Engineer: The target is a DUF5666 domain-containing protein from Microvirgula. Its site is a patch of strands and neighbouring loops, and the binder is a nanobody.

Target sequence: MLLIAALAGGLALPAQALPPPQAGQLLNVGADAVVAVRLDAVRRDGPSWTIWATVDEVFRAPLRRGDVIQISGFGGDRAPQVGARLVVALERRGAWWSLPSQDQAFPDSPALRAALRRG

Starting nanobody: QVQLVESGGGLVQAGGSLRLSCAASGSISNLLFMGWYRQAPGKQRELVAAILGVSNINYADSVKGRFTISRDNAKNTVYLQMNSLKPGDTAVYYCNLVFLRGGELAEYWGQGTQVTVSS

Folding the sequences together gives this model.
């Protein structure tokens, strides 16, 4: 499993009495974008991965559902899994986006999305 | 296979304009990225402008307001209109295409076209 295996396998969401703490992490880092995405393709770029992803939902950004975006800065030895769904907080880097920290990418879930919609 | 052919480069005085073309031959499906990088001598290649997916257009900060990317889908051609050129825009410009073929990433680069902006 990818470095994001900790993202896919290690991020257990609590029973839904309380919002997931990951929503606060994503909203409070001052990111230029907070979006849910599906990974379309990945390419190794030295120590990191470049990802092309389709935006499924926008919580913060001048982006629209259906946009394809390019994201740099995914770390780890394993390729991020094509088809994976993630919620990410991104910084704008000129003509592309970057993931500044692996603490800004989490597996998608209905509870996380619901919390992000509430704000 | 896909081939990319760039054209439209040349020598121009500062303040002038050029229009680059990048024509793709071959079968293309599920387009993720079509756009332009540039590389000046001794520098790293940088992303200049791109169309991601259907309509997500991105520019490097250094070219915003001066360069316009557009696409003619009937001709599988992307254009870069470069206005108000500066000596700092001098570089070899490369067209880049990324798409999915049978669910697998395919990436192609053009041969490069020289743009030289004299003061």
């Amino acid at each position: 499993m990818l470095l994001i295996a900790a993202l896919a396998g290690g991020l257990a969401l609590p029973a839904q009495a309380l919002p997931p703490p990951q929503a606060g992490q994503l909203l409070n880092v001052g990111a230029d974008a907070v979006v849910a995405v599906r990974l379309d393709a990945v390419r190794r770029d030295g120590p990191s991965w470049t990802i092309w992803a389709t935006v499924d939902e926008v919580f913060r950004a001048p982006l629209r559902r259906g946009d394809v975006i390019q994201i740099s800065g995914f770390g780890g030895d394993r390729a991020p899994q094509v088809g994976a769904r993630l919620v990410v907080a991104l910084e704008r880097r000129g003509a592309w986006w970057s993931l500044p920290s692996q603490d800004q990418a989490f597996p998608d879930s209905p509870a996380l999305r619901a919390a992000l919609r509430r704000g | 296979q896909v081939q990319l052919v760039e054209s439209g480069g040349g020598l121009v005085q500062a303040g002038g304009s050029l229009r680059l073309s990048c024509a793709a031959s071959g079968s293309i499906s599920n387009l993720l990225f079509m756009g332009w990088y540039r590389q000046a001598p001794g520098k790293q290649r940088e992303l200049v402008a791109a169309i991601l997916g259907v309509s997500n257009i991105n520019y490097a900060d250094s070219v915003k307001g001066r360069f316009t990317i557009s696409r003619d889908n009937a001709k599988n051609t992307v254009y870069l209109q470069m206005n108000s050129l500066k000596p700092g825009d001098t570089a070899v410009y490369y067209c880049n295409l990324v798409f999915l073929r049978g669910g697998e990433l395919a990436e192609y680069w053009g041969q490069g076209t020289q743009v030289t902006v004299s003061s």

Analyst: All structures and outcomes here are computed, with nothing measured in a lab. Numbering runs sequentially along each chain rather than by an antibody scheme. Each design is compared with the reference, the best one so far.

Engineer: Does the nanobody gain or lose affinity with L32F+F33L?

Analyst: It loses a great deal of predicted affinity. In CDR1, L32 rests against target D40 and W52, while F33 grazes target W52 and Q70. The variant has no reliable pose, and neither change can be blamed alone.

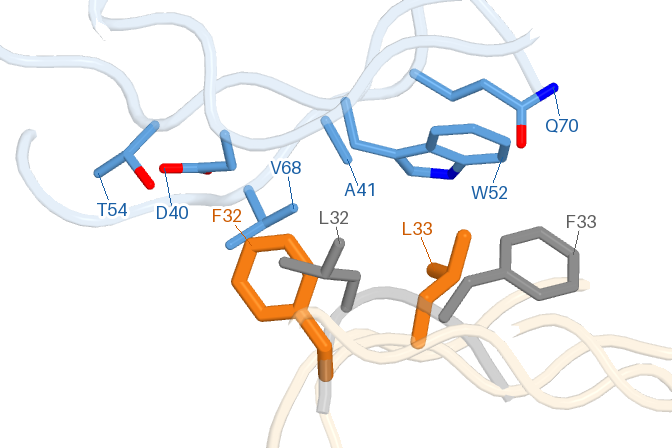
L32F+F33L overlaid on the earlier pose near target D40, W52 and Q70, with old side chains gray, new ones orange and target residues blue. Only one of the repeated predictions is pictured each time, with dashes for its possible hydrogen bonds; the text goes by what most predictions agree on, which may be fewer bonds.

Engineer: How does N56D fare?

Analyst: Far worse, by prediction. N56 in CDR2 lies against target D67 and hydrogen-bonds to the backbone of target V68. Aspartate may be repelled by D67 and lacks the amide's hydrogen-bond donor, though no dependable pose confirms this.

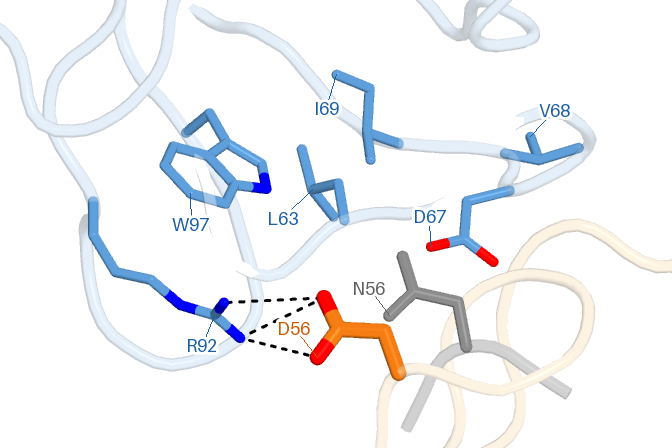
N56D beside target D67 and V68.

Engineer: Does G53T make a better or a worse binder?

Analyst: A much worse one is predicted, with no trustworthy placement. G53 in CDR2 only brushes target V68, so the loop may need glycine's flexibility or small size.

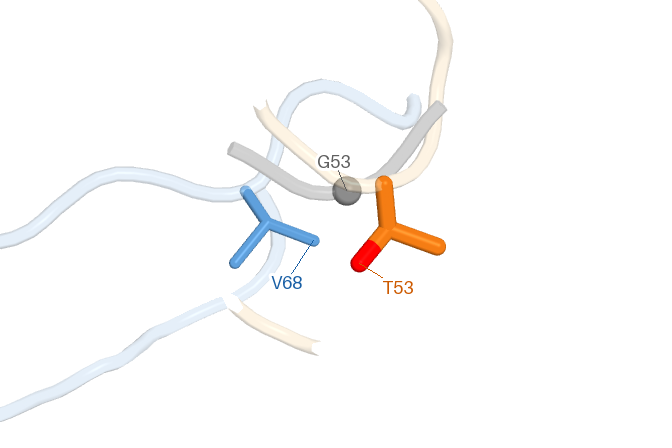
G53T beside target V68.

Engineer: Is L52P an improvement?

Analyst: No, a large predicted regression. Binder L52 in CDR2 nestles against target V68, I69 and Q70. Proline plausibly shrinks that contact and strains the backbone, but its pose is uncertain.

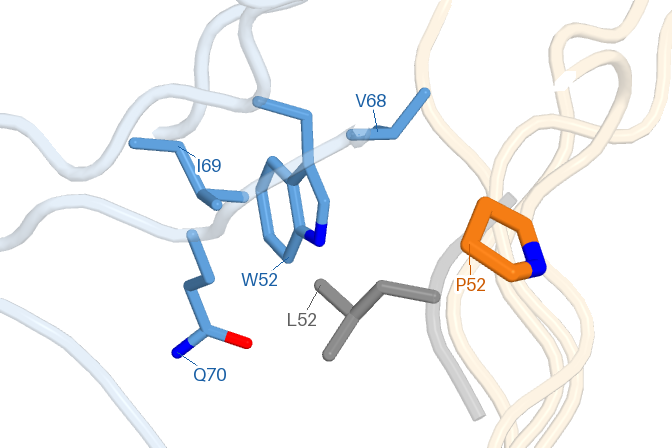
L52P near target V68, I69 and Q70.

Engineer: How does S55D look for binding?

Analyst: Promising: predicted binding improves. Serine at this CDR2 position hardly reaches target R64, whereas aspartate forms a salt bridge with it. That apparently outweighs the nearby negative charge of target D67. S55D joins the reference.

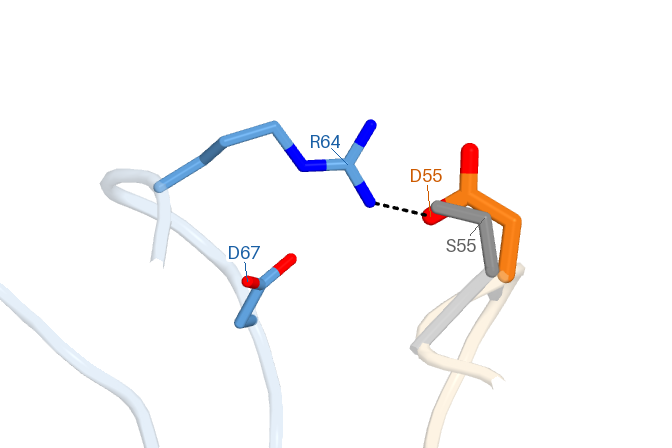
S55D with target R64 and D67.

Engineer: Does L52Y gain or lose affinity against that reference?

Analyst: It loses heavily in the prediction. Leucine's fit against target V68, I69 and Q70 gives way to an unresolved pose. Among its present neighbours, the larger ring may lack room.

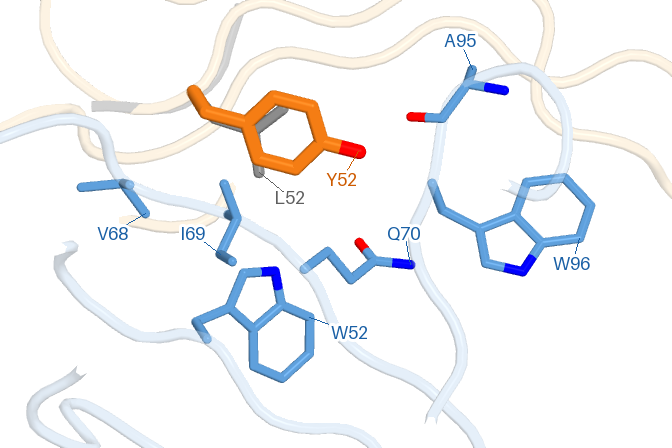
L52Y overlaid on the earlier pose near target W52, V68 and Q70.

Engineer: How does L100Y fare?

Analyst: It is predicted to fare far worse. L100 in CDR3 only skims target D40 and A41, and the variant cannot be placed reliably. Those light contacts don't explain so large a loss.

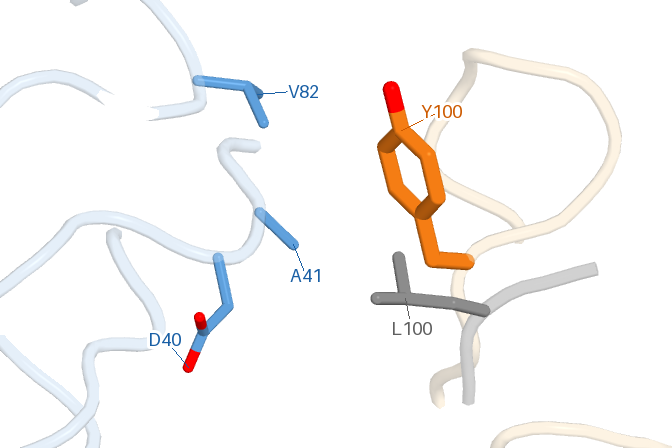
L100Y near target D40 and A41.

Engineer: Is the binder better or worse with L32M?

Analyst: Much worse, as modelled, and without a convincing pose. Methionine is still hydrophobic, which suggests that leucine's branched shape matters against target D40 and W52.

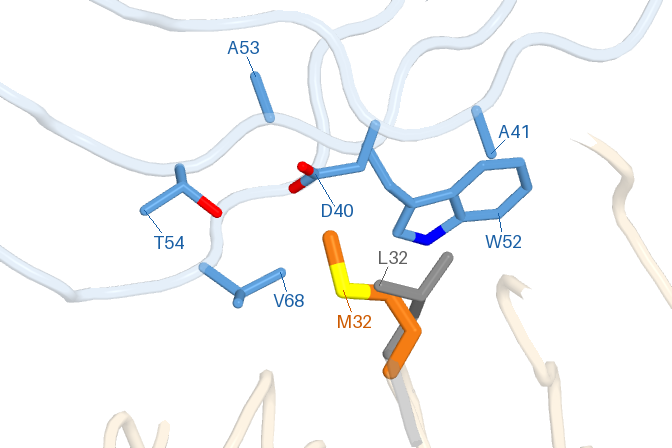
L32M overlaid on the earlier pose near target D40 and W52.

Engineer: Does L32N improve binding?

Analyst: No, predicted binding falls sharply, and the placement is again uncertain. Asparagine is close to leucine in size but polar, probably a poor partner for the ring of target W52.

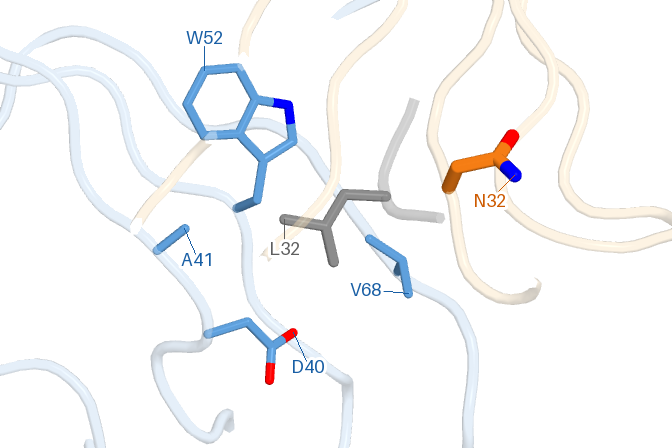
L32N overlaid on the earlier pose near target D40, A41 and W52.

Engineer: How does G53L look?

Analyst: Poor: computed binding deteriorates greatly, and no clear pose emerges. As with threonine, a side chain here may crowd target V68 or distort the binder's loop.

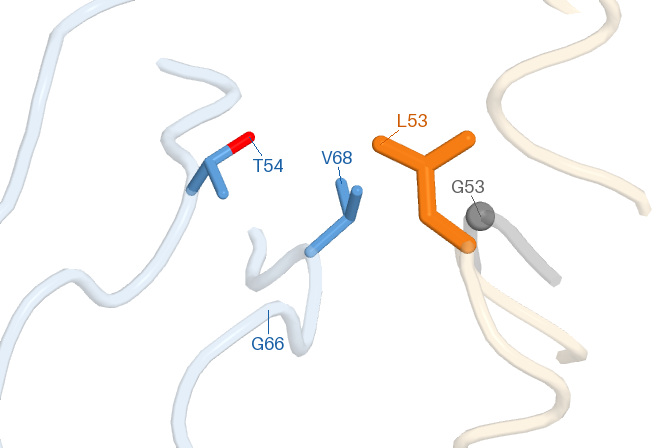
G53L overlaid on the earlier pose near target T54, G66 and V68.

Engineer: Does V98P gain or lose affinity?

Analyst: It loses much of its expected affinity. V98 in CDR3 sits against target W52. Proline has no backbone NH and may disturb the base of the loop, although there is no reliable pose to inspect.

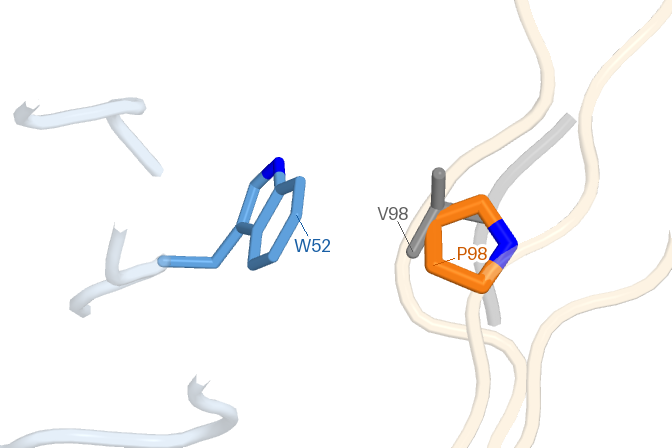
V98P beside target W52.

Engineer: How does F33M+N58G fare?

Analyst: It fares better in the prediction. M33 settles against target W52, which phenylalanine only grazes, while G58 in CDR2 gives up most of asparagine's contact with target A95. Binder L105 also gains contact with target R43. A flexible side chain and a smaller residue may let the surfaces fit more closely, but the credit can't be divided. Both changes join the reference.

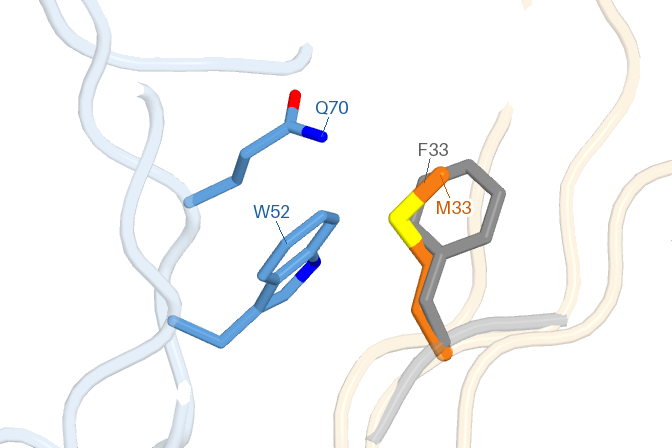
F33M near target W52 and Q70.

Engineer: Does D55N make it a better or a worse binder?

Analyst: A worse one, by prediction. The neutral amide loses the salt bridge to target R64 and holds no lasting target contact. Since its shape resembles aspartate's, charge is the likely source of D55's benefit.

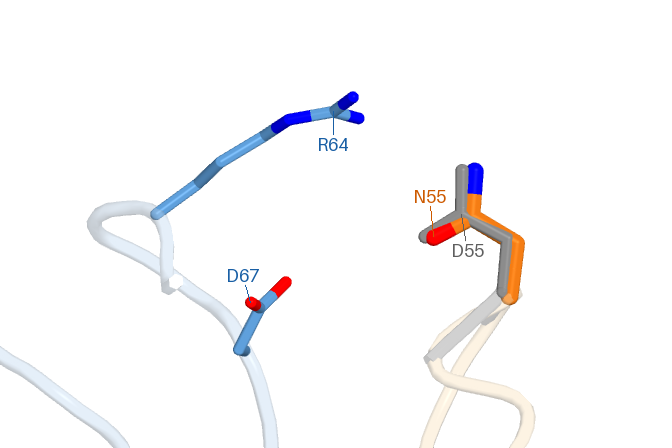
D55N with target R64 and D67.

Engineer: Is L52P an improvement on this reference?

Analyst: No, a large computed regression. Proline only brushes target V68 and gives up leucine's contacts with target I69 and Q70. Binder N56 also loses its hydrogen bond to the V68 backbone, suggesting a distorted CDR2. New contacts, binder M33 with target Q70 and binder V54 with target D67, evidently don't compensate.

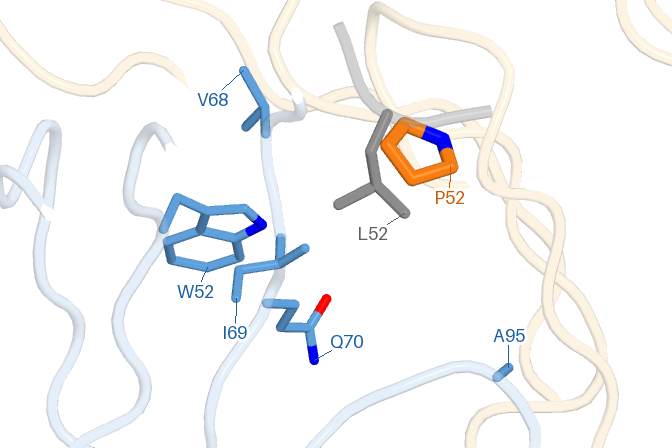
L52P near target W52, V68, I69 and Q70.

Engineer: How does M33H+L105V look?

Analyst: Poor, with a steep drop in predicted binding. Histidine only skims target W52 and Q70. In CDR3, L105 spans target A41, R43 and W52, but the shorter valine reaches just A41. Binder L52 also loses target V68. Both changes loosen contact with W52, a plausible cause, though their effects can't be separated.

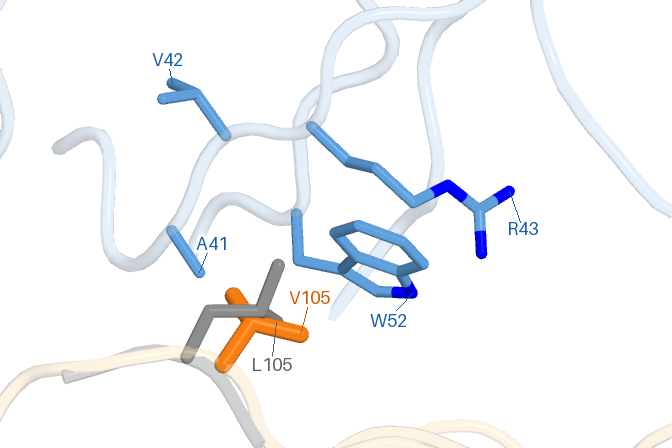
L105V near target A41, R43 and W52.

Engineer: Does L105D gain or lose affinity?

Analyst: It loses predicted affinity. Aspartate might seem a partner for target R43, yet it keeps no stable target contact. The pose shifts: binder Y37 and N96 hydrogen-bond to R43 and binder A50 meets target W96, while binder L52 and N56 lose their packing against target I69 and D67, respectively. Leucine's nonpolar reach seems to help hold the original arrangement.

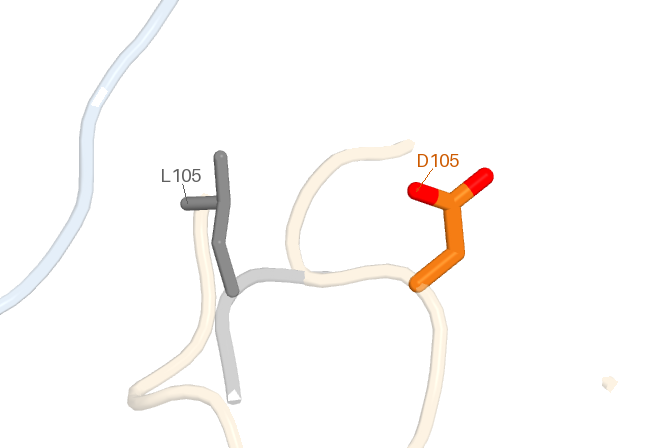
L105D, with the old binder overlaid on the new pose and no target residue close enough to draw.

Engineer: How does L52Y fare on this reference?

Analyst: It is predicted to fare better, and it is kept. Tyrosine retains contact with target V68 and Q70, trades target I69 for W52, and hydrogen-bonds to Q70 and the backbone of target A95. Binder M33 no longer lies against W52. The same change does far worse before F33M+N58G, so that pair probably makes room for the ring and its hydroxyl, though which member matters is unknown.

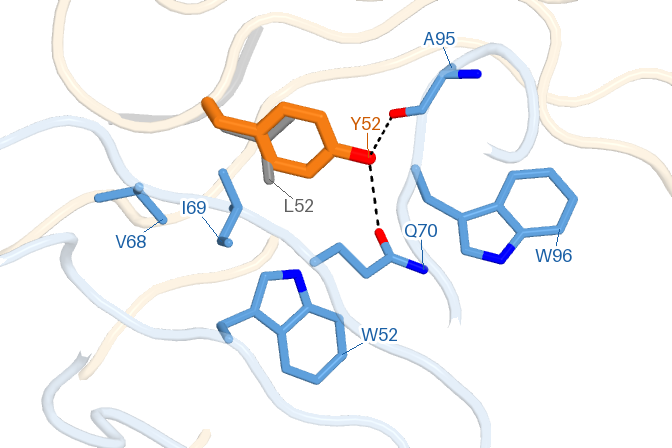
L52Y among target W52, V68, Q70 and A95.

Engineer: Which design is best overall?

Analyst: The one carrying F33M+L52Y+S55D+N58G. It is predicted to bind far better than the start, with a confidently modelled interface.

Final sequence: QVQLVESGGGLVQAGGSLRLSCAASGSISNLLMMGWYRQAPGKQRELVAAIYGVDNIGYADSVKGRFTISRDNAKNTVYLQMNSLKPGDTAVYYCNLVFLRGGELAEYWGQGTQVTVSS

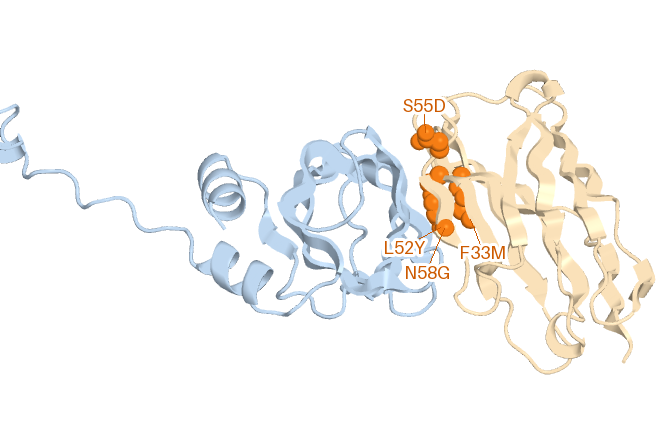
The whole final complex, with the target pale blue, the binder pale orange and side chains that differ from the start as orange spheres.

Engineer: What does this target want from a binder?

Analyst: The predictions favor nonpolar cover around target W52, supplied by binder L32, V98, L105 and the ring of Y52. That tyrosine adds hydrogen bonds to target Q70 and A95, but is favored only in the design that also has M33 and G58. Nearby, binder framework L47 rests on target A95 and W96, and binder Y59 makes a backbone-to-backbone hydrogen bond with A95.

Around that core, they favor a neutral amide at binder 56 for the target V68 backbone, and binder E107 pairs with target R43. An acid is preferred at binder 55, although its salt bridge to target R64 is not among the final design's contacts.

They argue against proline at binder 52 or 98, replacing G53 or L32, aspartate at 56 or 105, and tyrosine at 100. A bulky residue that does badly in one setting can still merit another try once its neighbours change.